# Side chains at the interface of a YjaB minibinder

The target is the putative N-acetyltransferase YjaB.

Target sequence: MQIRQAVSDDHDVLLDIWLRSVRATHTFLSEDDIQFFLPLVRDQALVELELWVLVAEDDAAIGFMGLAGNQLEALFLAPEQRRRGGGRLLVQHAQQRKGLLSVDVNEQNPMAKRFYESCGFVVVGRSECDGSGKPFPLLQMRQLVAG

Starting minibinder: SREEAVREGARGLRRALREFMRALAAYEAVEDPEEFERLDRLVRRLKGEVKGAYVRWFAALQRAGRKRTDEDREVLLEFYRFMFMLMGLERRKR

Structure prediction before any mutation:
């Protein structure tokens, strides 16, 4: 498996990876939600984020990661590729290029928290959603540099 | 003004996010079956209200016709985090 920066010609395949990934999980995301979010992913997130693509030996795209500076905003793998360490490879690649990474994880998602902990992230704080309202419960995690 | 509409839209979206997160926390904590069903319906309705608030904010932003500011990008990232949270949040069994 190798990692390369995305080009605009990749966007259709990356959107497909996102769609297959979200449809393969049992989440709060209904099909109506997926149809609502699809144009935002296609036309905004994939355009705005710095994208890195995980490719198989046959050059097929099998996963991707989206960055904003050193903040990891998105990480998706094709459903059949999840058990093969692709997510860790993407995170390691980003750390090599960006130094210390940051990610916000919903505190009610222990699987994602455990994954990032396995990649060397530690909880360093809790973000709040400003506006005189109650805080948005996101754990701020920061990657330690592992030699 | 068009800038006022953008700010109102952003405040509306942030309010909707707070209400959704409050309901979600109650949903995650509930033990009583009748309250579970009520909170499940509430969470689903509030999810829709966040989506509607985003649509109104983004429409106001489009009508303003200017380059996005850092504040606009922060609001957009808050909404993306809501979207990604839903993708990772498993539904509780009845």
């Amino acid at each position: 498996m190798q990692i390369r920066q995305a080009v605009s010609d990749d966007h259709d395949v990356l959107l497909d990876i996102w769609l297959r990934s979200v449809r393969a999980t049992h989440t709060f995301l209904s099909e109506d939600d997926i149809q609502f979010f699809l144009p935002l992913v296609r036309d905004q997130a994939l355009v705005e984020l710095e994208l890195w693509v995980l490719v198989a030996e046959d050059d097929a795209a099998i996963g991707f990661m989206g960055l904003a500076g050193n903040q990891l905003e998105a990480l998706f793998l094709a459903p059949e590729q999840r058990r093969r360490g692709g997510g860790r490879l993407l995170v390691q690649h980003a750390q090599q290029r960006k130094g210390l990474l940051s990610v916000d994880v919903n505190e009610q998602n222990p699987m994602a928290k455990r994954f990032y902990e396995s990649c060397g992230f530690v909880v360093v704080g809790r973000s709040e959603c400003d506006g005189s309202g109650k805080p948005f419960p996101l754990l701020q995690m920061r990657q330690l540099v592992a030699g | 003004s068009r800038e006022e509409a953008v700010r109102e839209g952003a405040r509306g979206l942030r309010r909707a996010l707070r209400e959704f997160m409050r309901a979600l926390a109650a949903y995650e904590a509930v033990e009583d079956p009748e309250e579970f069903e009520r909170l499940d319906r509430l969470v689903r309705r509030l999810k829709g209200e966040v989506k509607g608030a985003y649509v109104r904010w983004f429409a106001a932003l489009q009508r303003a016709g200017r380059k996005r500011t850092d504040e606009d990008r922060e609001v957009l990232l808050e909404f993306y985090r809501f979207m990604f949270m839903l993708m990772g949040l498993e539904r509780r069994k009845r």

All structures and binding outcomes here are computed predictions, not measurements.

## Helix 1 beside the target's loops

The first step, Glu28Phe in the binder's helix 1, is predicted to stabilize the complex. The glutamate only grazes the target's Phe28 and Gln108, whereas the new phenylalanine packs against both. Binder Leu89 also gains contact with target Asn106. The target's Phe28 is already surrounded by binder Leu24, Tyr27, Val43 and Leu89, and an aromatic ring probably suits this largely nonpolar cluster better than a carboxylate that prefers water. This variant becomes the parent, the design on which further mutations are made.

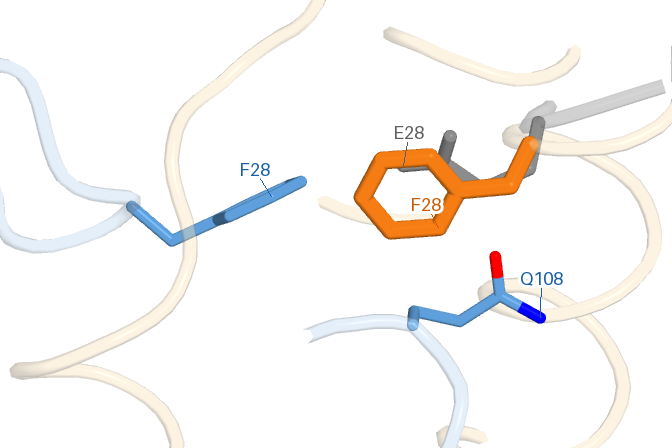
Glu28Phe beside target Phe28 and Gln108, with the old side chain in gray, the new one in orange and target residues in blue. Here and below, any dashes link polar atoms that lie close in one sampled model; only those that persist from model to model count as bonds in the text.

## Charged positions from helix 2 to helix 3

Glu74Ile, in helix 3, leaves predicted stability about the same. Neither side chain keeps a steady contact with YjaB, so the added hydrophobic surface apparently has nothing to bury itself against. The parent retains Glu74.

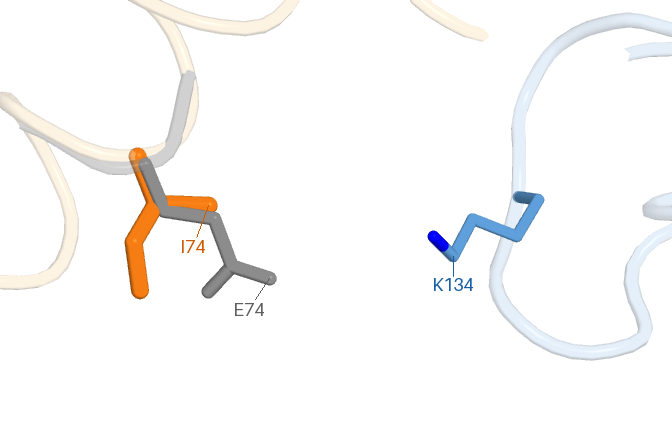
Glu74Ile, shown with target Lys134.

In the loop between helices 2 and 3, Arg68Lys is predicted to be neutral. Lysine preserves the salt bridge that arginine makes with target Glu48, suggesting that either positive group can serve this acidic partner. Arginine stays.

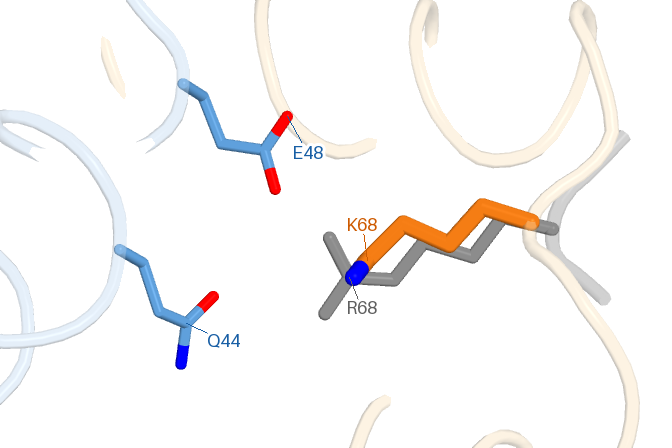
Arg68Lys with target Gln44 and Glu48.

Lys51Arg, on helix 2, neither stabilizes nor destabilizes the modeled complex appreciably. The lysine pairs with target Asp33 and rests against target Phe36. Arginine does the same and also reaches target Asp32. The extra salt bridge may bring little because charged groups must give up favorable interactions with water in order to pair. The mutation is not carried forward.

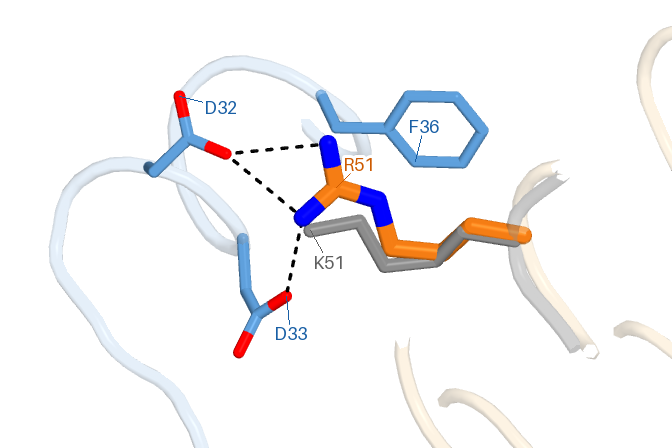
Lys51Arg alongside target Asp32, Asp33 and Phe36.

The opposite exchange in helix 3, Arg81Lys, has little predicted effect. Arginine forms a salt bridge with Glu73 on a target strand, while lysine pairs with target Asp104 instead. Trading one acidic partner for another seems to come out even, and the parent keeps Arg81.

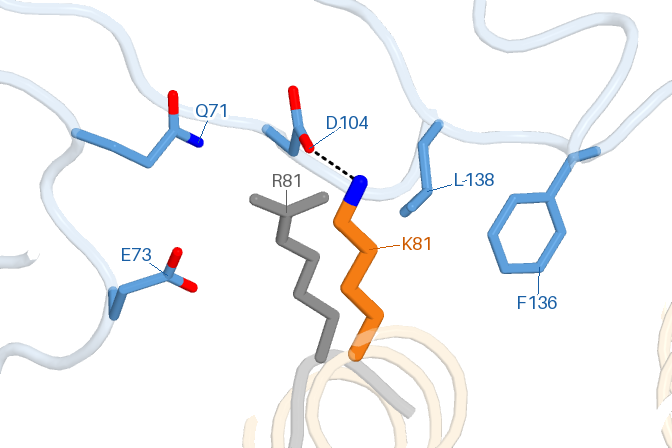
Arg81Lys among target Gln71, Glu73, Asp104, Phe136 and Leu138.

Back in the binder's loop, Arg68Tyr leaves the complex about as stable as the parent's in the prediction. The salt bridge to target Glu48 disappears, and tyrosine merely brushes that residue. Together with the lysine variant, this suggests that the interface does not depend on a positive charge here. Arg68 remains in place.

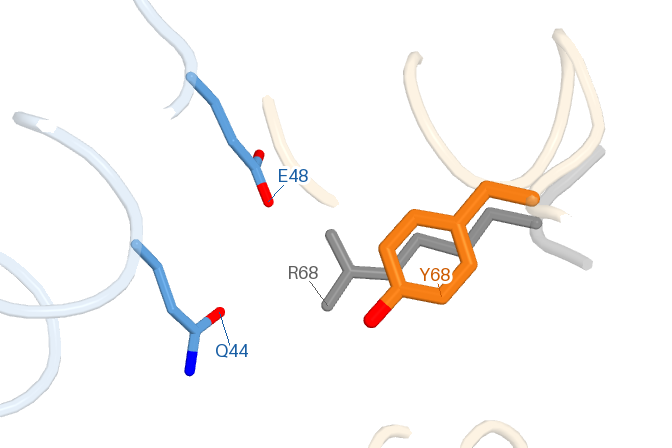
Arg68Tyr with target Gln44 and Glu48.

## The margins of helices 1 and 3

Arg14Leu, in helix 1, makes no clear difference to predicted stability. Arginine has no lasting contact with the target, and leucine only skims Gly133 and Pro135 of YjaB. Elsewhere, binder Tyr80 gains a hydrogen bond to the backbone of target Gln44, without evident benefit. The parent is unchanged.

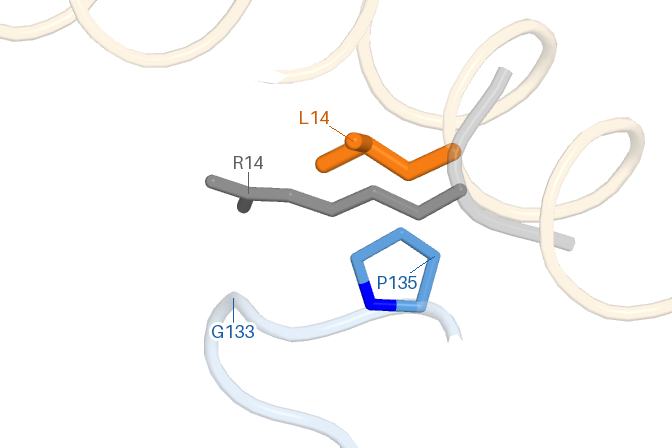
Arg14Leu near target Gly133 and Pro135.

At the same position, Arg14Tyr is computed to be level with the parent. Unlike arginine, tyrosine settles against target Pro135. Aromatic rings often pair well with proline, but this contact may be too peripheral to matter, and Arg14 is retained.

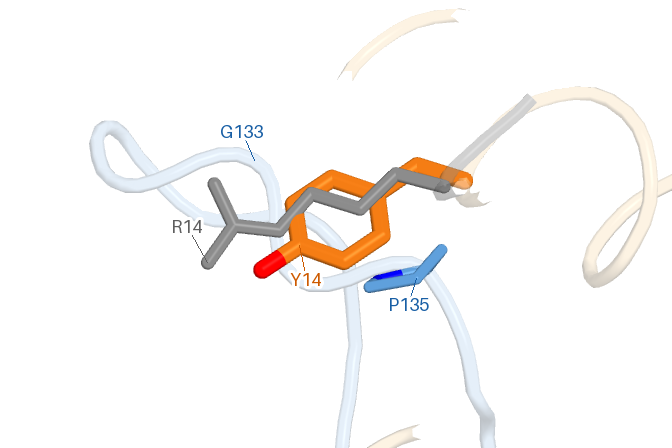
Arg14Tyr near target Gly133 and Pro135.

Arg22Glu reverses a charge farther along helix 1, and predicted stability holds steady. A glancing contact with target Asp130 gives way to an equally faint one with target Cys129. Neither side chain is closely engaged, which probably explains why the reversal is tolerated. The parent keeps arginine.

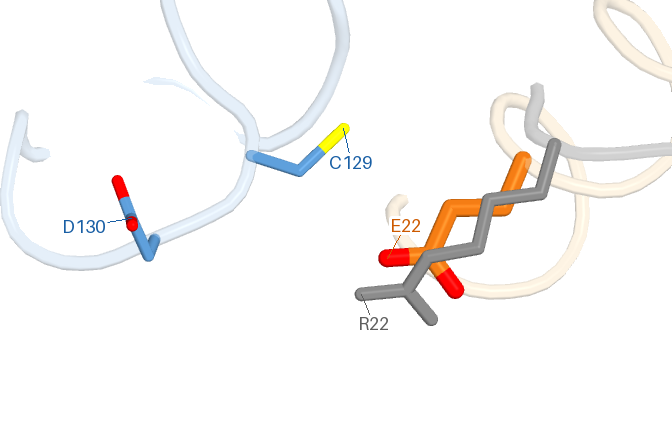
Arg22Glu with target Cys129 and Asp130.

Glu74Asp shortens a helix 3 side chain with no appreciable predicted effect. Aspartate, like glutamate and isoleucine, finds no steady partner on YjaB. Binder position 74 appears to lie outside the working interface, and it stays glutamate.

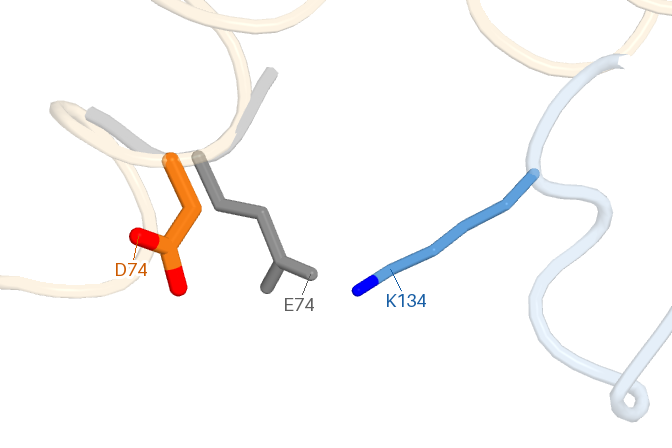
Glu74Asp, shown with target Lys134.

## The tip of helix 3 and the adjoining loop

Met87Leu is predicted to leave stability essentially unchanged. The methionine in helix 3 sits in a hydrophobic pocket formed by target Trp18, Val22, Leu29 and Phe76, and leucine touches the same residues. Unlike binder position 74, this site is closely engaged, so the neutral result probably reflects one nonpolar side chain standing in well for another. Met87 is kept.

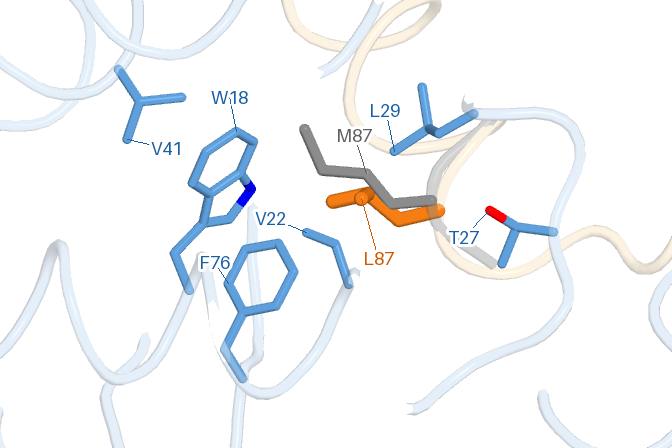
Met87Leu among target Trp18, Val22, Thr27, Leu29, Val41 and Phe76.

In the loop after helix 3, Arg91Glu comes out neutral in the prediction. Arginine lies against target Thr27 and Phe28. Glutamate keeps the contact with that phenylalanine, and its backbone forms a hydrogen bond with the backbone of target His26. Such contacts require no particular charge, which may explain the tolerance. The mutation is set aside.

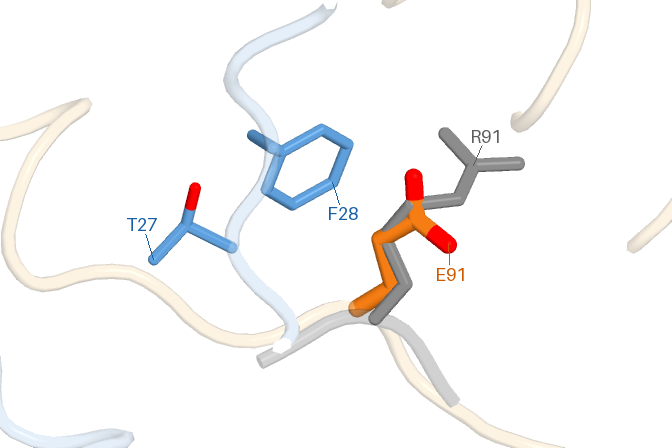
Arg91Glu next to target Thr27 and Phe28.

## The target-facing sides of helices 1 and 3

Arg22Tyr, in helix 1, does little to the stability of the modeled complex. Where arginine just grazes target Asp130, tyrosine leans on target Lys134 and hydrogen-bonds to its backbone. Binder Met21 also picks up target Leu138, while binder Tyr80 loses its hydrogen bond to the backbone of target Ala45. The gains and the loss may cancel, or this edge may simply contribute little. Arg22 stays.

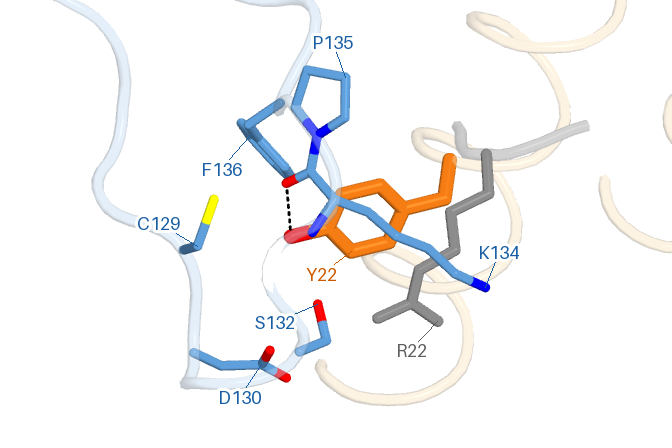
Arg22Tyr with target Cys129, Asp130, Ser132, Lys134, Pro135 and Phe136.

Tyr80Leu, in the middle of helix 3, is predicted to stabilize the complex by a large margin. The tyrosine packs against target Gln44 and Ala45, with hydrogen bonds to target Glu48 and the Ala45 backbone. Leucine gives up those bonds and nestles against Leu40 and Ala45 on the target's helical surface.

The neighbors adjust too. Binder Leu76 now packs against target Gln44 and Glu48, and that glutamine hydrogen-bonds to binder Arg68 instead of binder Tyr54. A plausible reading is that the smaller, wholly nonpolar leucine fits this patch better and lets the surrounding side chains settle. Tyrosine's hydrogen bonds may have done little more than repay the cost of taking its hydroxyl out of water. Glu28Phe+Tyr80Leu becomes the parent.

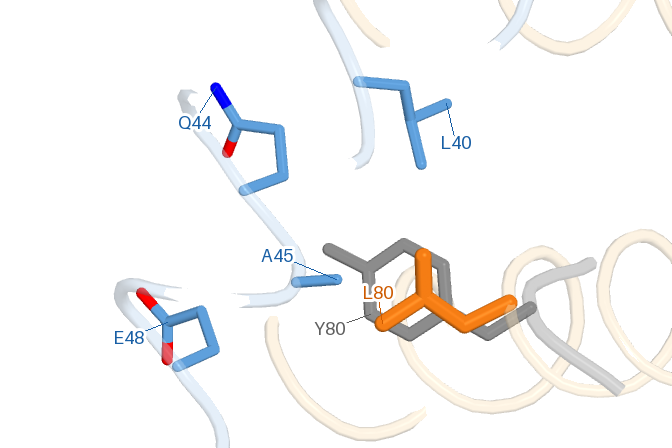
Tyr80Leu with target Leu40, Gln44, Ala45 and Glu48.

## Around the target's Phe28

On this parent, Arg91His in the binder's C-terminal loop brings no clear change in predicted stability. Histidine still rests on target Phe28 but lacks the hydrogen bond from the arginine's backbone to target Thr27. Arginine, glutamate and histidine all maintain contact with the ring, and their differences seem to matter little. The parent retains Arg91.

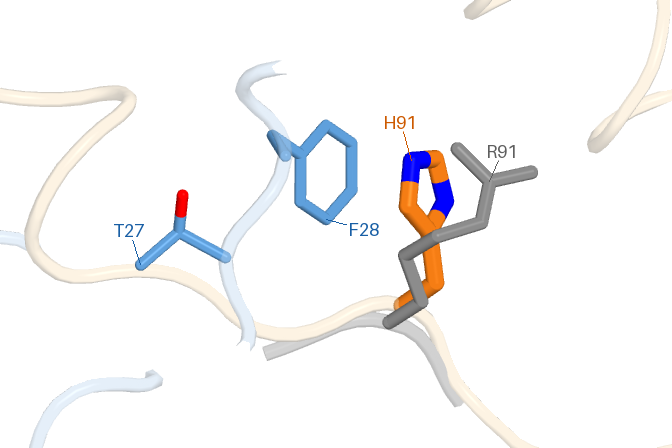
Arg91His next to target Thr27 and Phe28.

Val43Ala, on helix 2, is predicted neither to stabilize nor to destabilize the complex. Valine packs against target Phe28, which the shorter alanine scarcely reaches. Binder Lys47 now packs against that ring, perhaps compensating, while binder Phe79 loses contact with target Phe36. Valine is kept.

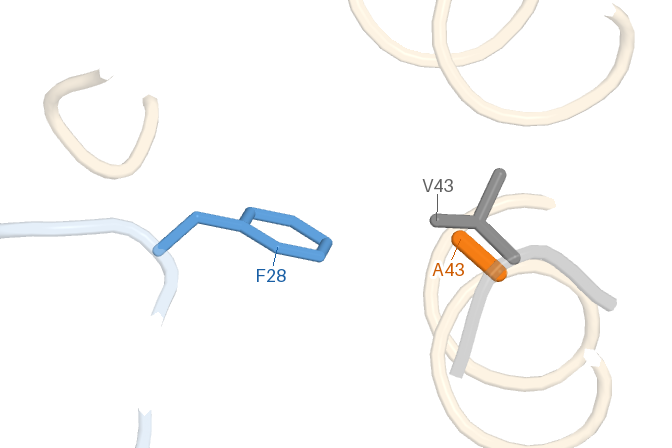
Val43Ala beside target Phe28.

## The whole interface

The best design of the series is Glu28Phe+Tyr80Leu, predicted to form a far more stable complex than the starting minibinder, with a confidently modeled interface.

Its sequence: SREEAVREGARGLRRALREFMRALAAYFAVEDPEEFERLDRLVRRLKGEVKGAYVRWFAALQRAGRKRTDEDREVLLEFLRFMFMLMGLERRKR

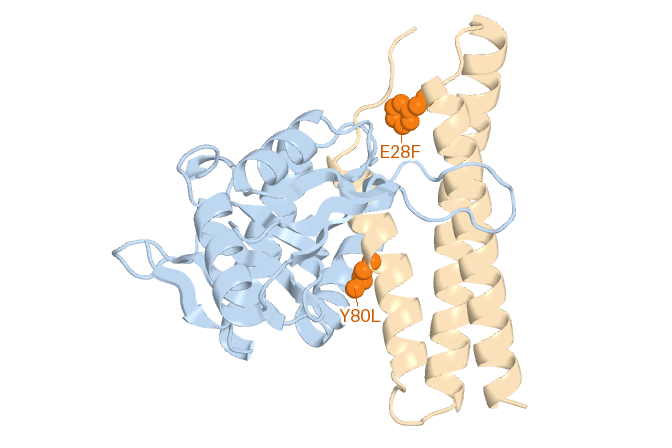
The whole complex, with YjaB in pale blue, the binder in pale orange and the side chains of Glu28Phe and Tyr80Leu as orange spheres.

The predictions favor a binder that presents a well-fitted hydrophobic face along helix 3. Binder Phe79, Leu80, Phe82, Met83 and Leu86 cover the target surface around Phe36, Phe37, Leu40 and Val41. Binder Phe84 lies against the target's strands, and binder position 87 fills the pocket by target Trp18 with either methionine or leucine. Most of these residues are never varied, so their roles are inferred from contacts. The clearest preference is at binder position 80, where compact leucine is strongly favored over tyrosine.

The target's Phe28 appears to be another anchor. Here the predictions favor phenylalanine over glutamate at binder position 28, alongside binder Leu24, Tyr27 and Leu89, while position 43 accepts valine or alanine. Basic binder residues at positions 47, 51, 68 and 81 meet the target's Asp33, Glu48 and Glu73, though lysine and arginine are interchangeable wherever tried, and position 68 tolerates losing its charge.

The models argue against an acid in the cluster around target Phe28 and against a bulky, polar-tipped ring at binder position 80. They also give little reason to chase extra salt bridges or contacts at binder positions 14, 22, 74 and 91. Against YjaB, the predicted gains come from nonpolar side chains of suitable size placed where the two proteins already pack together.